User: The target is the beta/gamma crystallin 'Greek key' domain-containing protein from Aspergillaceae.

Target sequence: MRFTPAFLLLAAAISGTTAAPNAEPAQLEAREDRVDVKICTGVNLGGNCINVGVYIQHQCYNLNGSPVNDNVGSVQIPNGYRCRFWDSTKCNGGGTGDIQAPGNNNINGGSLSSIKCYKN

Starting binder sequence: LNVLFMEYKGYVYLIFMFENDPERILIYRIRKSEASMDEAMEVFEEVMKEAEKEGLSEEEKAEKLLEEYRKRYNLEKVQ

Predicted complex (target, then binder):
């Protein structure tokens, strides 16, 4: 009977593992959920427009100091999100109710002064 | 404390709004050549994460944010 030399050890050392990894979630940038919304004073995204970055933590954003305060004509909202506008600066009382993506091209927003956005 | 970030006419505006004093609004801006809206918001997230850990008040959070923006950029007061 012939002894097989150390060749058997080499066979056991060969691993066919696809490497790959997404190493670890530690590189995960846990960015706060946020959405960029385009708000325009004119209909059909016309007039003066701003792009606003808002966080999806149900925070109320006062539009005072912006060119669209009391003059919201249209809005563009990314897929997967919805926004509400209010007449007050405090996101309470009268307003638009939910506006779903992709937005609304003709808002009668002459009194709108605050916004919240939500993830669907 | 809320900060509204908006891009308008070559600037990124930072509008500070205080929950304890809703009539108090501070407005600053940074030229888009110095910071994008994404960059300004990343600074906000970084500072607020540390401020939450330290238990800072709303006023202290605003001061910390303004100090960091002034350190990194030419921060212009608008209002």
């Amino acid at each position: 009977m012939r002894f097989t030399p150390a060749f058997l050890l080499l066979a056991a050392a060969i691993s066919g593992t696809t490497a790959a990894p997404n190493a670890e979630p530690a590189q995960l940038e846990a960015r706060e959920d946020r959405v960029d919304v385009k708000i325009c004073t004119g209909v059909n995204l016309g007039g003066n427009c701003i792009n606003v970055g808002v966080y999806i933590q149900h925070q109320c954003y006062n539009l005072n100091g912006s060119p669209v305060n009391d003059n919201v004509g249209s809005v563009q909202i990314p897929n997967g999100y919805r926004c509400r506008f209010w007449d007050s600066t405090k996101c309470n009382g009268g307003g638009t109710g939910d506006i779903q993506a992709p937005g609304n091209n003709n808002i009668n927003g002459g009194s709108l002064s605050s916004i919240k956005c939500y993830k669907n | 404390l809320n900060v509204l970030f908006m891009e308008y006419k070559g600037y990124v505006y930072l509008i500070f709004m205080f929950e304890n004093d809703p009539e108090r609004i501070l407005i600053y801006r940074i030229r888009k050549s110095e910071a994008s809206m994404d960059e300004a918001m990343e600074v906000f997230e970084e500072v607020m994460k540390e401020a939450e850990k330290e238990g800072l008040s709303e006023e202290e959070k605003a001061e910390k944010l303004l100090e960091e923006y002034r350190k990194r950029y030419n921060l212009e007061k608008v209002q």

Expert: Every structure here, and every gain, loss or tie in binding, is computed rather than measured.

User: Does V3L+E45K make this a better binder?

Expert: No, it is predicted to be far worse, and the candidate cannot be placed reliably on the target. Binder V3 only grazes target Y61, but E45, on the first helix, forms a salt bridge with target R34 and a hydrogen bond with Y55. Lysine would put a positive charge beside that arginine, making it the likelier culprit.

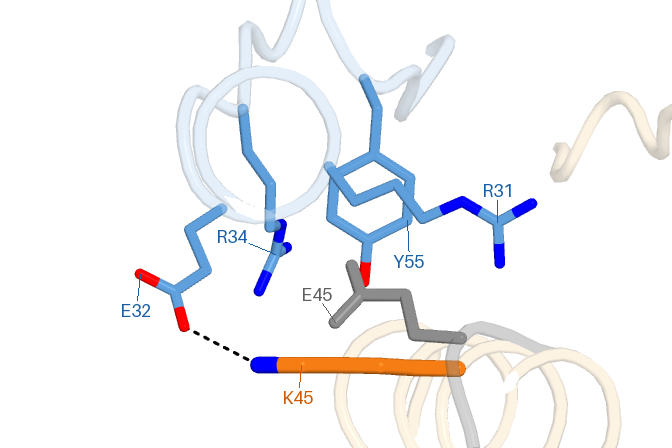
E45K near target R31, E32, R34 and Y55, with the old side chain gray, the new one orange and target residues blue. Dashes in these pictures mark polar contacts in a single prediction; the discussion ignores those that don't recur across predictions.

User: Predict the outcome of F5I+Y8I on complex formation.

Expert: Complex formation is predicted to be strongly disfavoured, with no dependable pose. Both swaps lie on the binder's first strand, where F5 pairs its backbone with target G53 and Y8 rests against target I50 and P67. Isoleucine may not cover the surface that the tyrosine ring does.

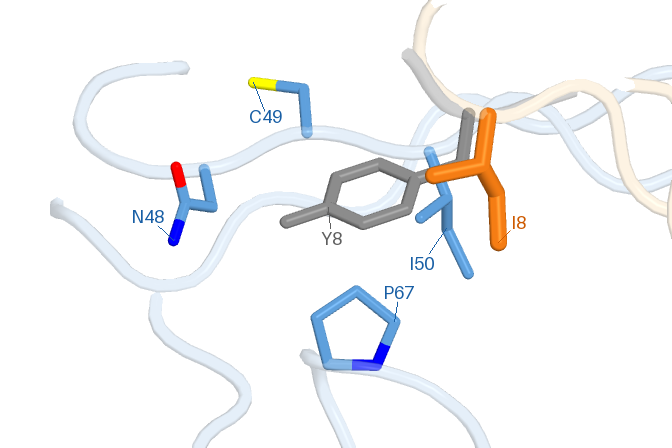
Y8I overlaid on the incumbent's pose, near target I50 and P67.

User: Consider N2D+M17L. Does it raise, lower or preserve binding?

Expert: It lowers predicted binding sharply, leaving the pose uncertain. Binder N2 touches target Q59 and hydrogen-bonds to the C60 backbone, while M17, on the second strand, meets target N62. Aspartate lacks asparagine's side-chain hydrogen-bond donor, which could matter, though the leucine may contribute too.

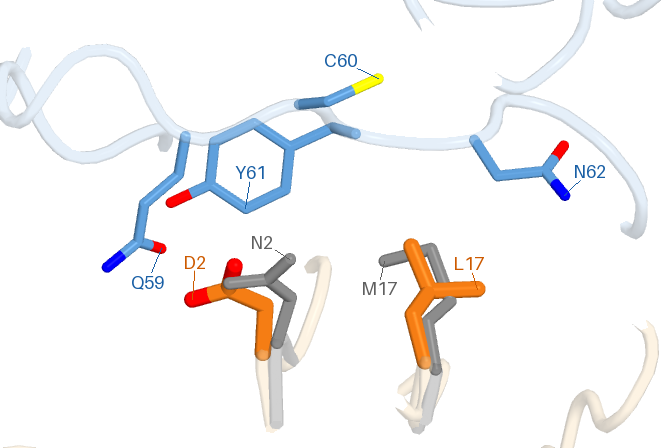
N2D+M17L overlaid on the incumbent's pose, near target Q59, C60 and N62.

User: L4V+F5D: keep or toss, binding-wise?

Expert: Toss; predicted binding is much worse, and no convincing complex forms. Binder L4 nestles against target V52 and Y61, which the shorter valine may struggle to reach. Aspartate is also a poor strand former and could unsettle the backbone pairing with target G53.

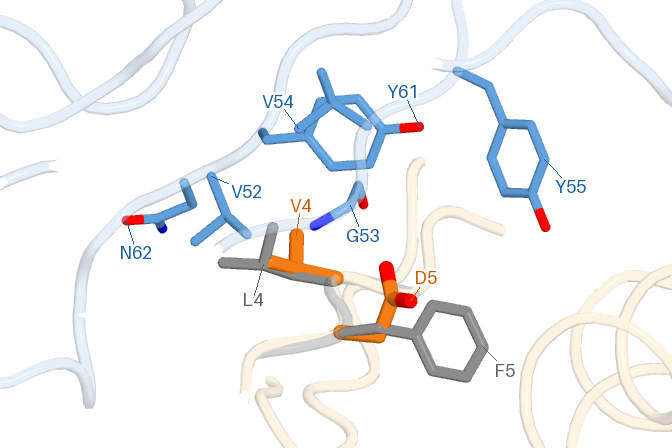
L4V+F5D overlaid on the incumbent's pose, near target V52, G53 and Y61.

User: Is the binder better with N2R+E7R?

Expert: No, it is predicted to be far worse, with no trustworthy placement. Arginine may be too bulky for binder N2's spot beside target Q59 and C60. Binder E7 bonds to target N51 through its backbone, so that contact does not explain any cost of reversing its charge.

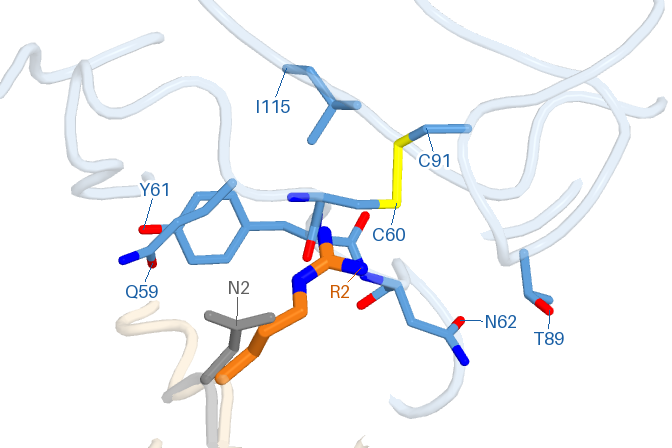
N2R overlaid on the incumbent's pose, near target Q59, C60 and Y61.

User: What does L4E+F5Y do to complex formation?

Expert: It is predicted to disfavour it heavily, and the pose is unresolved. Glutamate brings a charge to where binder L4 meets the greasy side chains of target V52 and Y61. That seems more disruptive than adding a hydroxyl to binder F5, although the swaps are not separated.

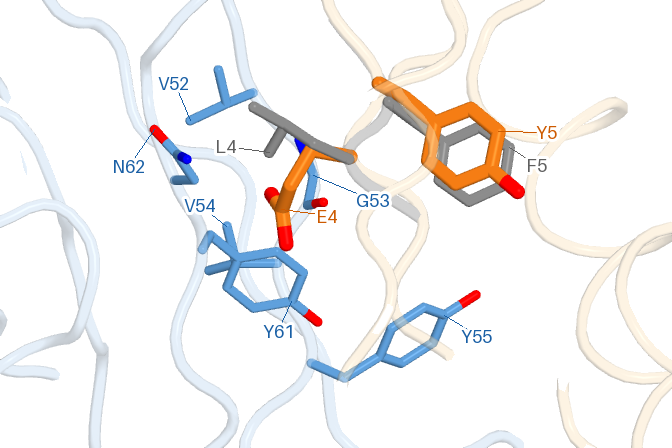
L4E+F5Y overlaid on the incumbent's pose, near target V52, G53 and Y61.

User: Does D38E+M41L raise, lower or preserve binding?

Expert: It lowers predicted binding greatly, with no reliable docking. On the binder's first helix, D38 forms a salt bridge with target R34 while sitting near the like-charged D36, and M41 lies across target R34, G53 and Y55. Both swaps preserve chemical character, so length or branching may be the problem.

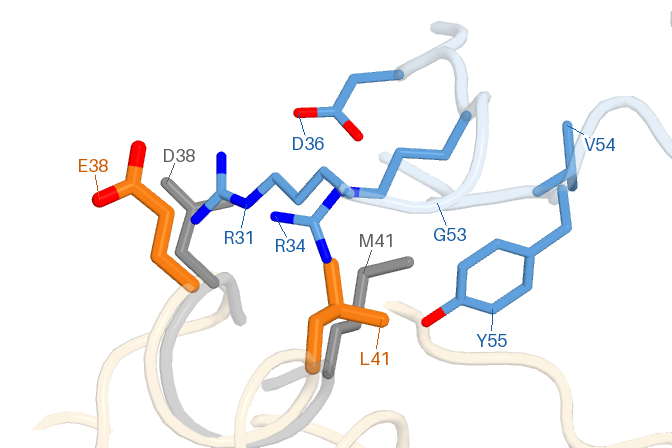
D38E+M41L overlaid on the incumbent's pose, near target R34, D36, G53 and Y55.

User: Keep or toss E42D+K61R?

Expert: Keep; predicted binding improves, and this candidate becomes the incumbent. Binder E42 only brushes target R34, whereas D42 forms a salt bridge with it, perhaps because the shorter side chain positions its charge better. Binder D38 and E45 also gain hydrogen bonds involving the backbone, with target R34 and E32 respectively. Position 61, on the binder's second helix, makes no lasting contact either way, but cannot be ruled out as a contributor.

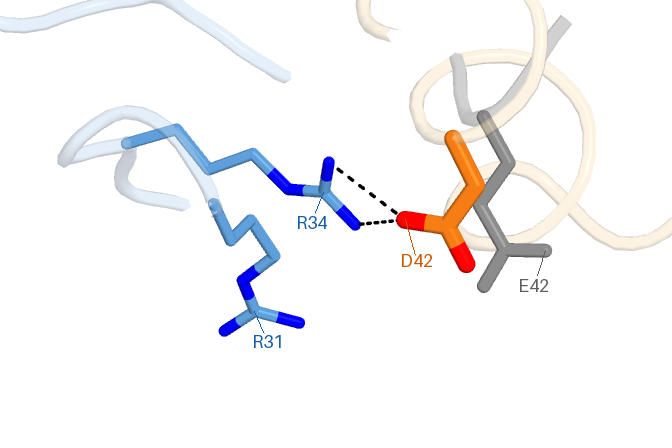
E42D near target R31 and R34.

User: Does L1F+F5H make it a better binder?

Expert: Yes, according to the prediction, and both swaps join the incumbent. Binder position 1 has no stable contact before or after, and H5 retains the backbone bond to target G53. Elsewhere, binder N2, I15 and I25 gain contact with target Y61, G65 and N64 respectively, while E45 lets go of target Y55. The swapped residues' own contacts do not explain the gain.

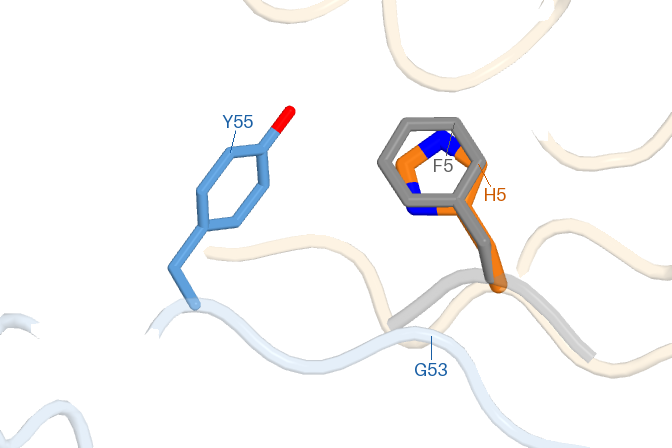
F5H near target G53 and Y55.

User: Predict the effect of N2P+E45D on complex formation.

Expert: It is predicted to be strongly disfavoured, with no credible pose. Proline replaces binder N2 beside target Y61 and removes a backbone NH, which may distort the strand. Aspartate keeps binder E45's charge but may be too short to reach both target R34 and the E32 backbone.

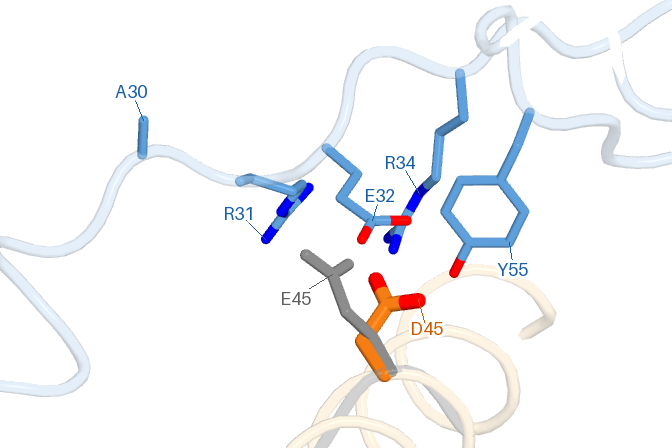
E45D overlaid on the incumbent's pose, near target R31, E32 and R34.

User: Consider N2S+I25T. Is binding raised, lowered or preserved?

Expert: Lowered, in the prediction. Binder S2 gives up the contact with target Y61 and only skims Q59, while T25, in a binder loop, loses isoleucine's contact with target N64. The smaller side chains seem to cover too little, even though binder E45 regains its hydrogen bond to target Y55.

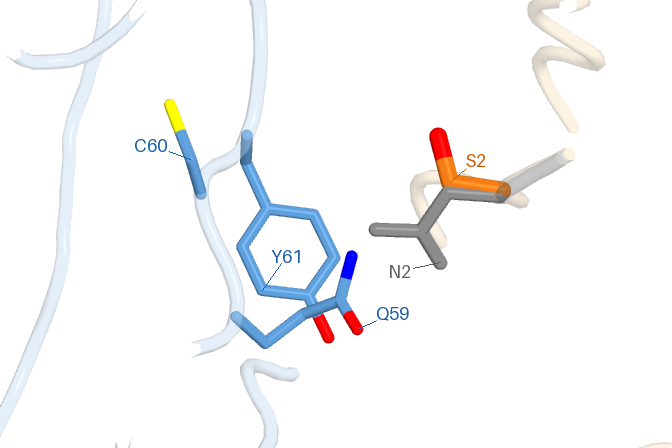
N2S near target Q59, C60 and Y61.

User: M6Q+M17R: keep or toss?

Expert: Toss; predicted binding worsens greatly. Binder M6 lies among target I50, V52, S66 and P67, and Q6 loses P67 while adding a hydrogen bond to S66. Binder R17 stays against target N62 and adds a bond to its backbone. Those bonds may not repay the cost of burying a polar amide in a largely hydrophobic patch.

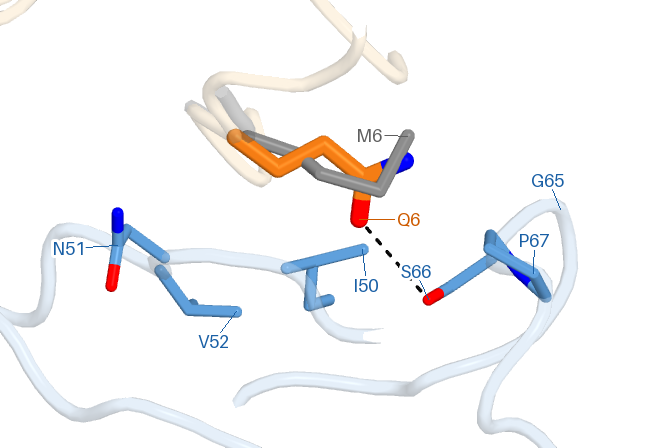
M6Q near target I50, V52, S66 and P67.

User: Does D38N+D42S give a better binder?

Expert: No, a worse one by prediction. Binder D38 has a salt bridge to target R34, and D42 bridges to both R31 and R34. In their place, N38 offers only a hydrogen bond to R34 and S42 no lasting contact, and binder E45 loses its own bridge to R34. These arginines appear to favour charged partners over merely polar ones.

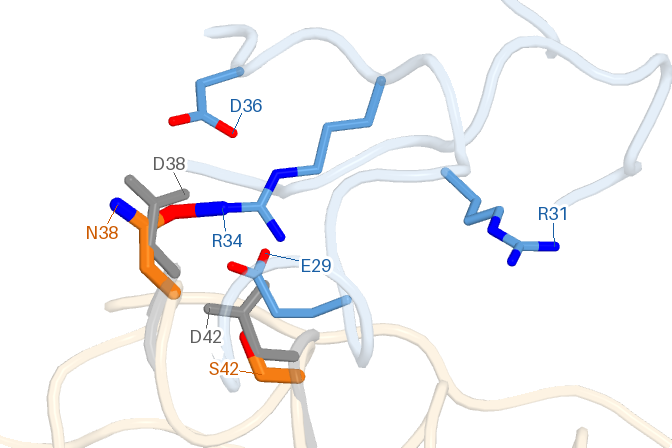
D38N+D42S near target R31, R34 and D36.

User: How does M6V+E45L affect complex formation?

Expert: Complex formation is predicted to be heavily disfavoured. Binder V6 reaches only target I50, giving up V52, S66 and P67. Binder L45 still touches target E32 but can neither hydrogen-bond to its backbone nor form a salt bridge with R34. Lost hydrophobic reach and lost charge pairing could both contribute.

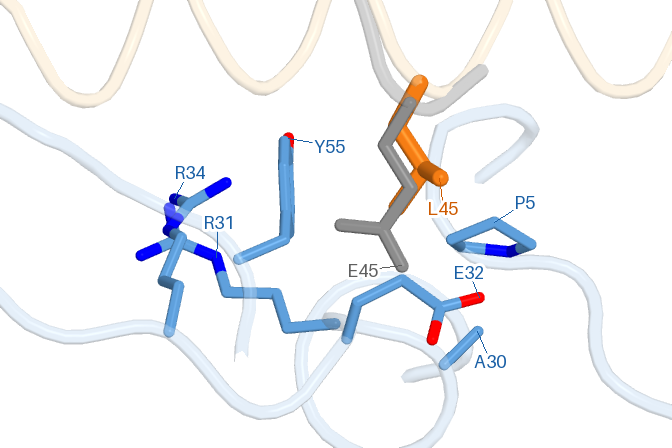
E45L near target R31, E32 and R34.

User: Consider L14Q+M17D. Does it raise, lower or preserve binding?

Expert: It raises predicted binding, so both second-strand swaps enter the incumbent. Binder position 14 has no persistent target contact in either form, and D17 only grazes the target N62 that methionine rests against. Binder L4, I27 and F44 pick up target L63, G65 and F3 respectively, while M6 loses target V52. A smaller residue at 17 may let the binder settle differently, consistent with the leucine and arginine candidates faring badly, but Q14 could matter too.

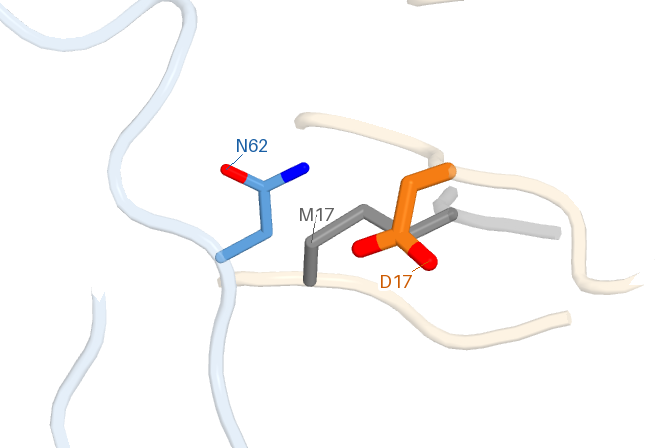
M17D near target N62.

User: L4R+E19D: keep or toss, binding-wise?

Expert: Toss; predicted binding falls steeply and the pose shifts. Binder R4 keeps target Y61 and bonds to the N62 backbone, but abandons the hydrophobic V52 and L63. In a binder loop, D19 loses the salt bridge and hydrogen bond that E19 makes with target R2, probably for lack of reach.

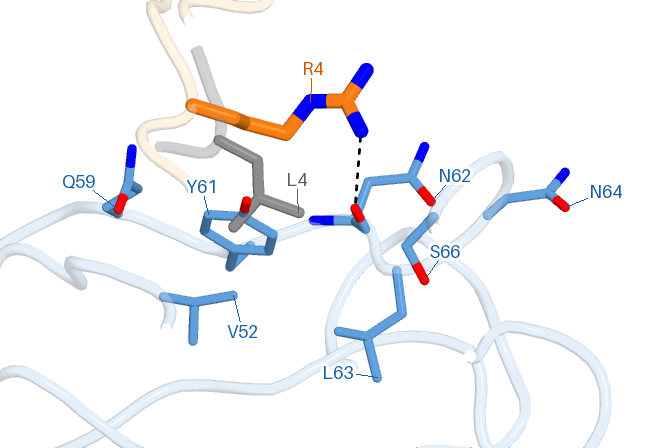
L4R near target V52, Y61, N62 and L63.

User: Does M37Y+E52F make this a better binder?

Expert: No, it is predicted to be far worse, and the binder moves on the target. Binder Y37 retains methionine's contacts with target D36, N51, V52 and G53, adding a hydrogen bond to D36. Further along the helix, binder position 52 leaves target P5 for N22 and L28, while F44 and E45 lose target F3 and F7. The bulky rings may force a poorer seating.

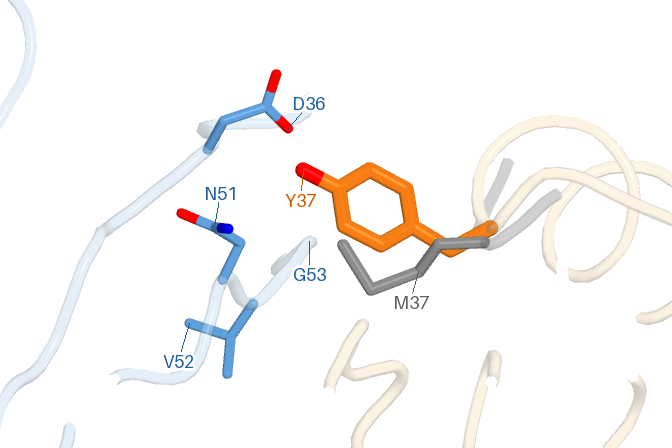
M37Y near target D36, N51, V52 and G53.

User: Predict the outcome of I15Y+F44M on complex formation.

Expert: It is predicted to be disfavoured. Binder Y15 keeps isoleucine's contacts with target G65 and S66 and adds a bond to the G65 backbone, while M44 still meets target F3 and Y55. However, binder L4, M6 and I27 lose target L63, S66 and G65 respectively. Tyrosine may prop that target loop away, or methionine may suit the aromatic neighbours less well.

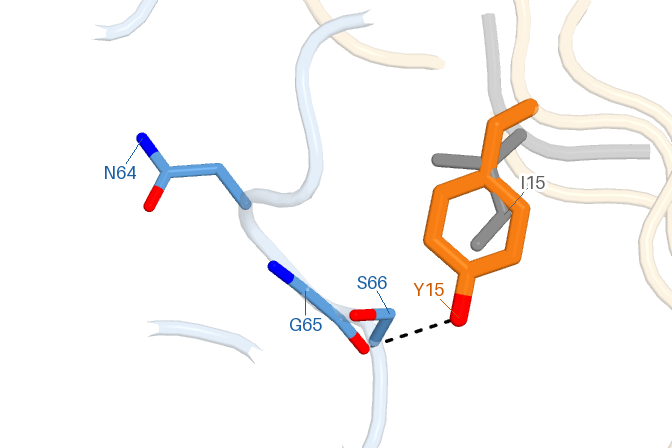
I15Y near target N64, G65 and S66.

User: Does L4V+E7Q raise, lower or preserve binding?

Expert: It lowers predicted binding. Binder V4 touches only target Y61, losing V52 and L63, whereas Q7 maintains the backbone bond to target N51. Contacts with target G65, F3 and F7 also disappear. Valine's short reach is the likelier cause, in keeping with every other candidate that replaces L4.

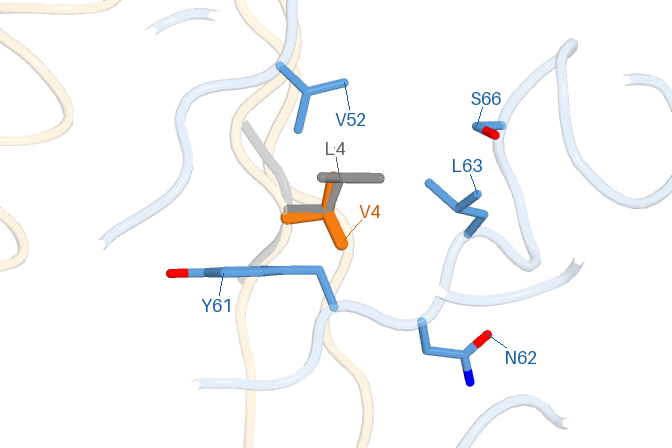
L4V near target V52, Y61 and L63.

User: Which design is best overall, and what does this target want from a binder?

Expert: The best carries L1F+F5H+L14Q+M17D+E42D+K61R. It is predicted to bind far better than the starting design, with a confidently modelled interface.

Final sequence: FNVLHMEYKGYVYQIFDFENDPERILIYRIRKSEASMDEAMDVFEEVMKEAEKEGLSEEERAEKLLEEYRKRYNLEKVQ

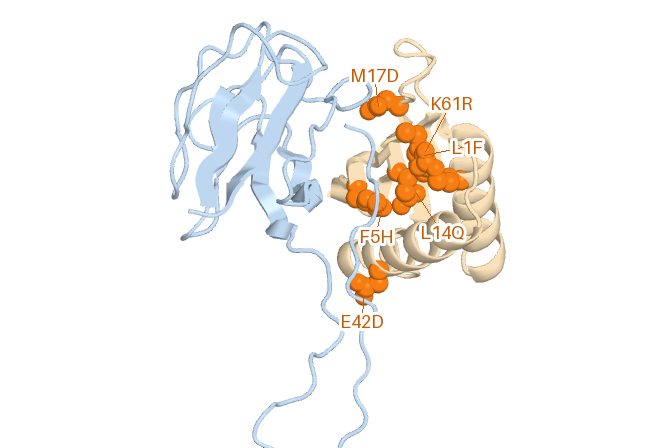
The whole final complex, with the target pale blue, the binder pale orange and side chains that differ from the start as orange spheres.

Because the swaps come in pairs, each position's role is an inference. The predictions favour a first strand whose backbone pairs with target G53 and N51 through binder positions 5 and 7, with histidine accepted at 5. Around that pairing, they favour asparagine at 2 beside target Q59 and C60, leucine at 4 against V52, Y61 and L63, and methionine at 6 and tyrosine at 8 over I50 and P67. Binder I15 and I27 meet the target loop around G65, and a short aspartate works at 17.

On the first helix, the predictions favour acids of particular lengths: aspartate at 38 and 42 and glutamate at 45, all pairing with target R34, with D42 also reaching R31. Flexible methionines at 37 and 41 cover the target strand around G53, and phenylalanine at 44 meets target F3 and Y55. In the binder loop, glutamate at 19 reaches target R2.

They argue against shortening the hydrophobic side chains at binder positions 4 and 6 or making them polar, neutralising or reversing the helix's acids that face R34, and adding bulky rings at 15, 37 or 52. A new hydrogen bond is not expected to make up for lost hydrophobic contact or a lost salt bridge.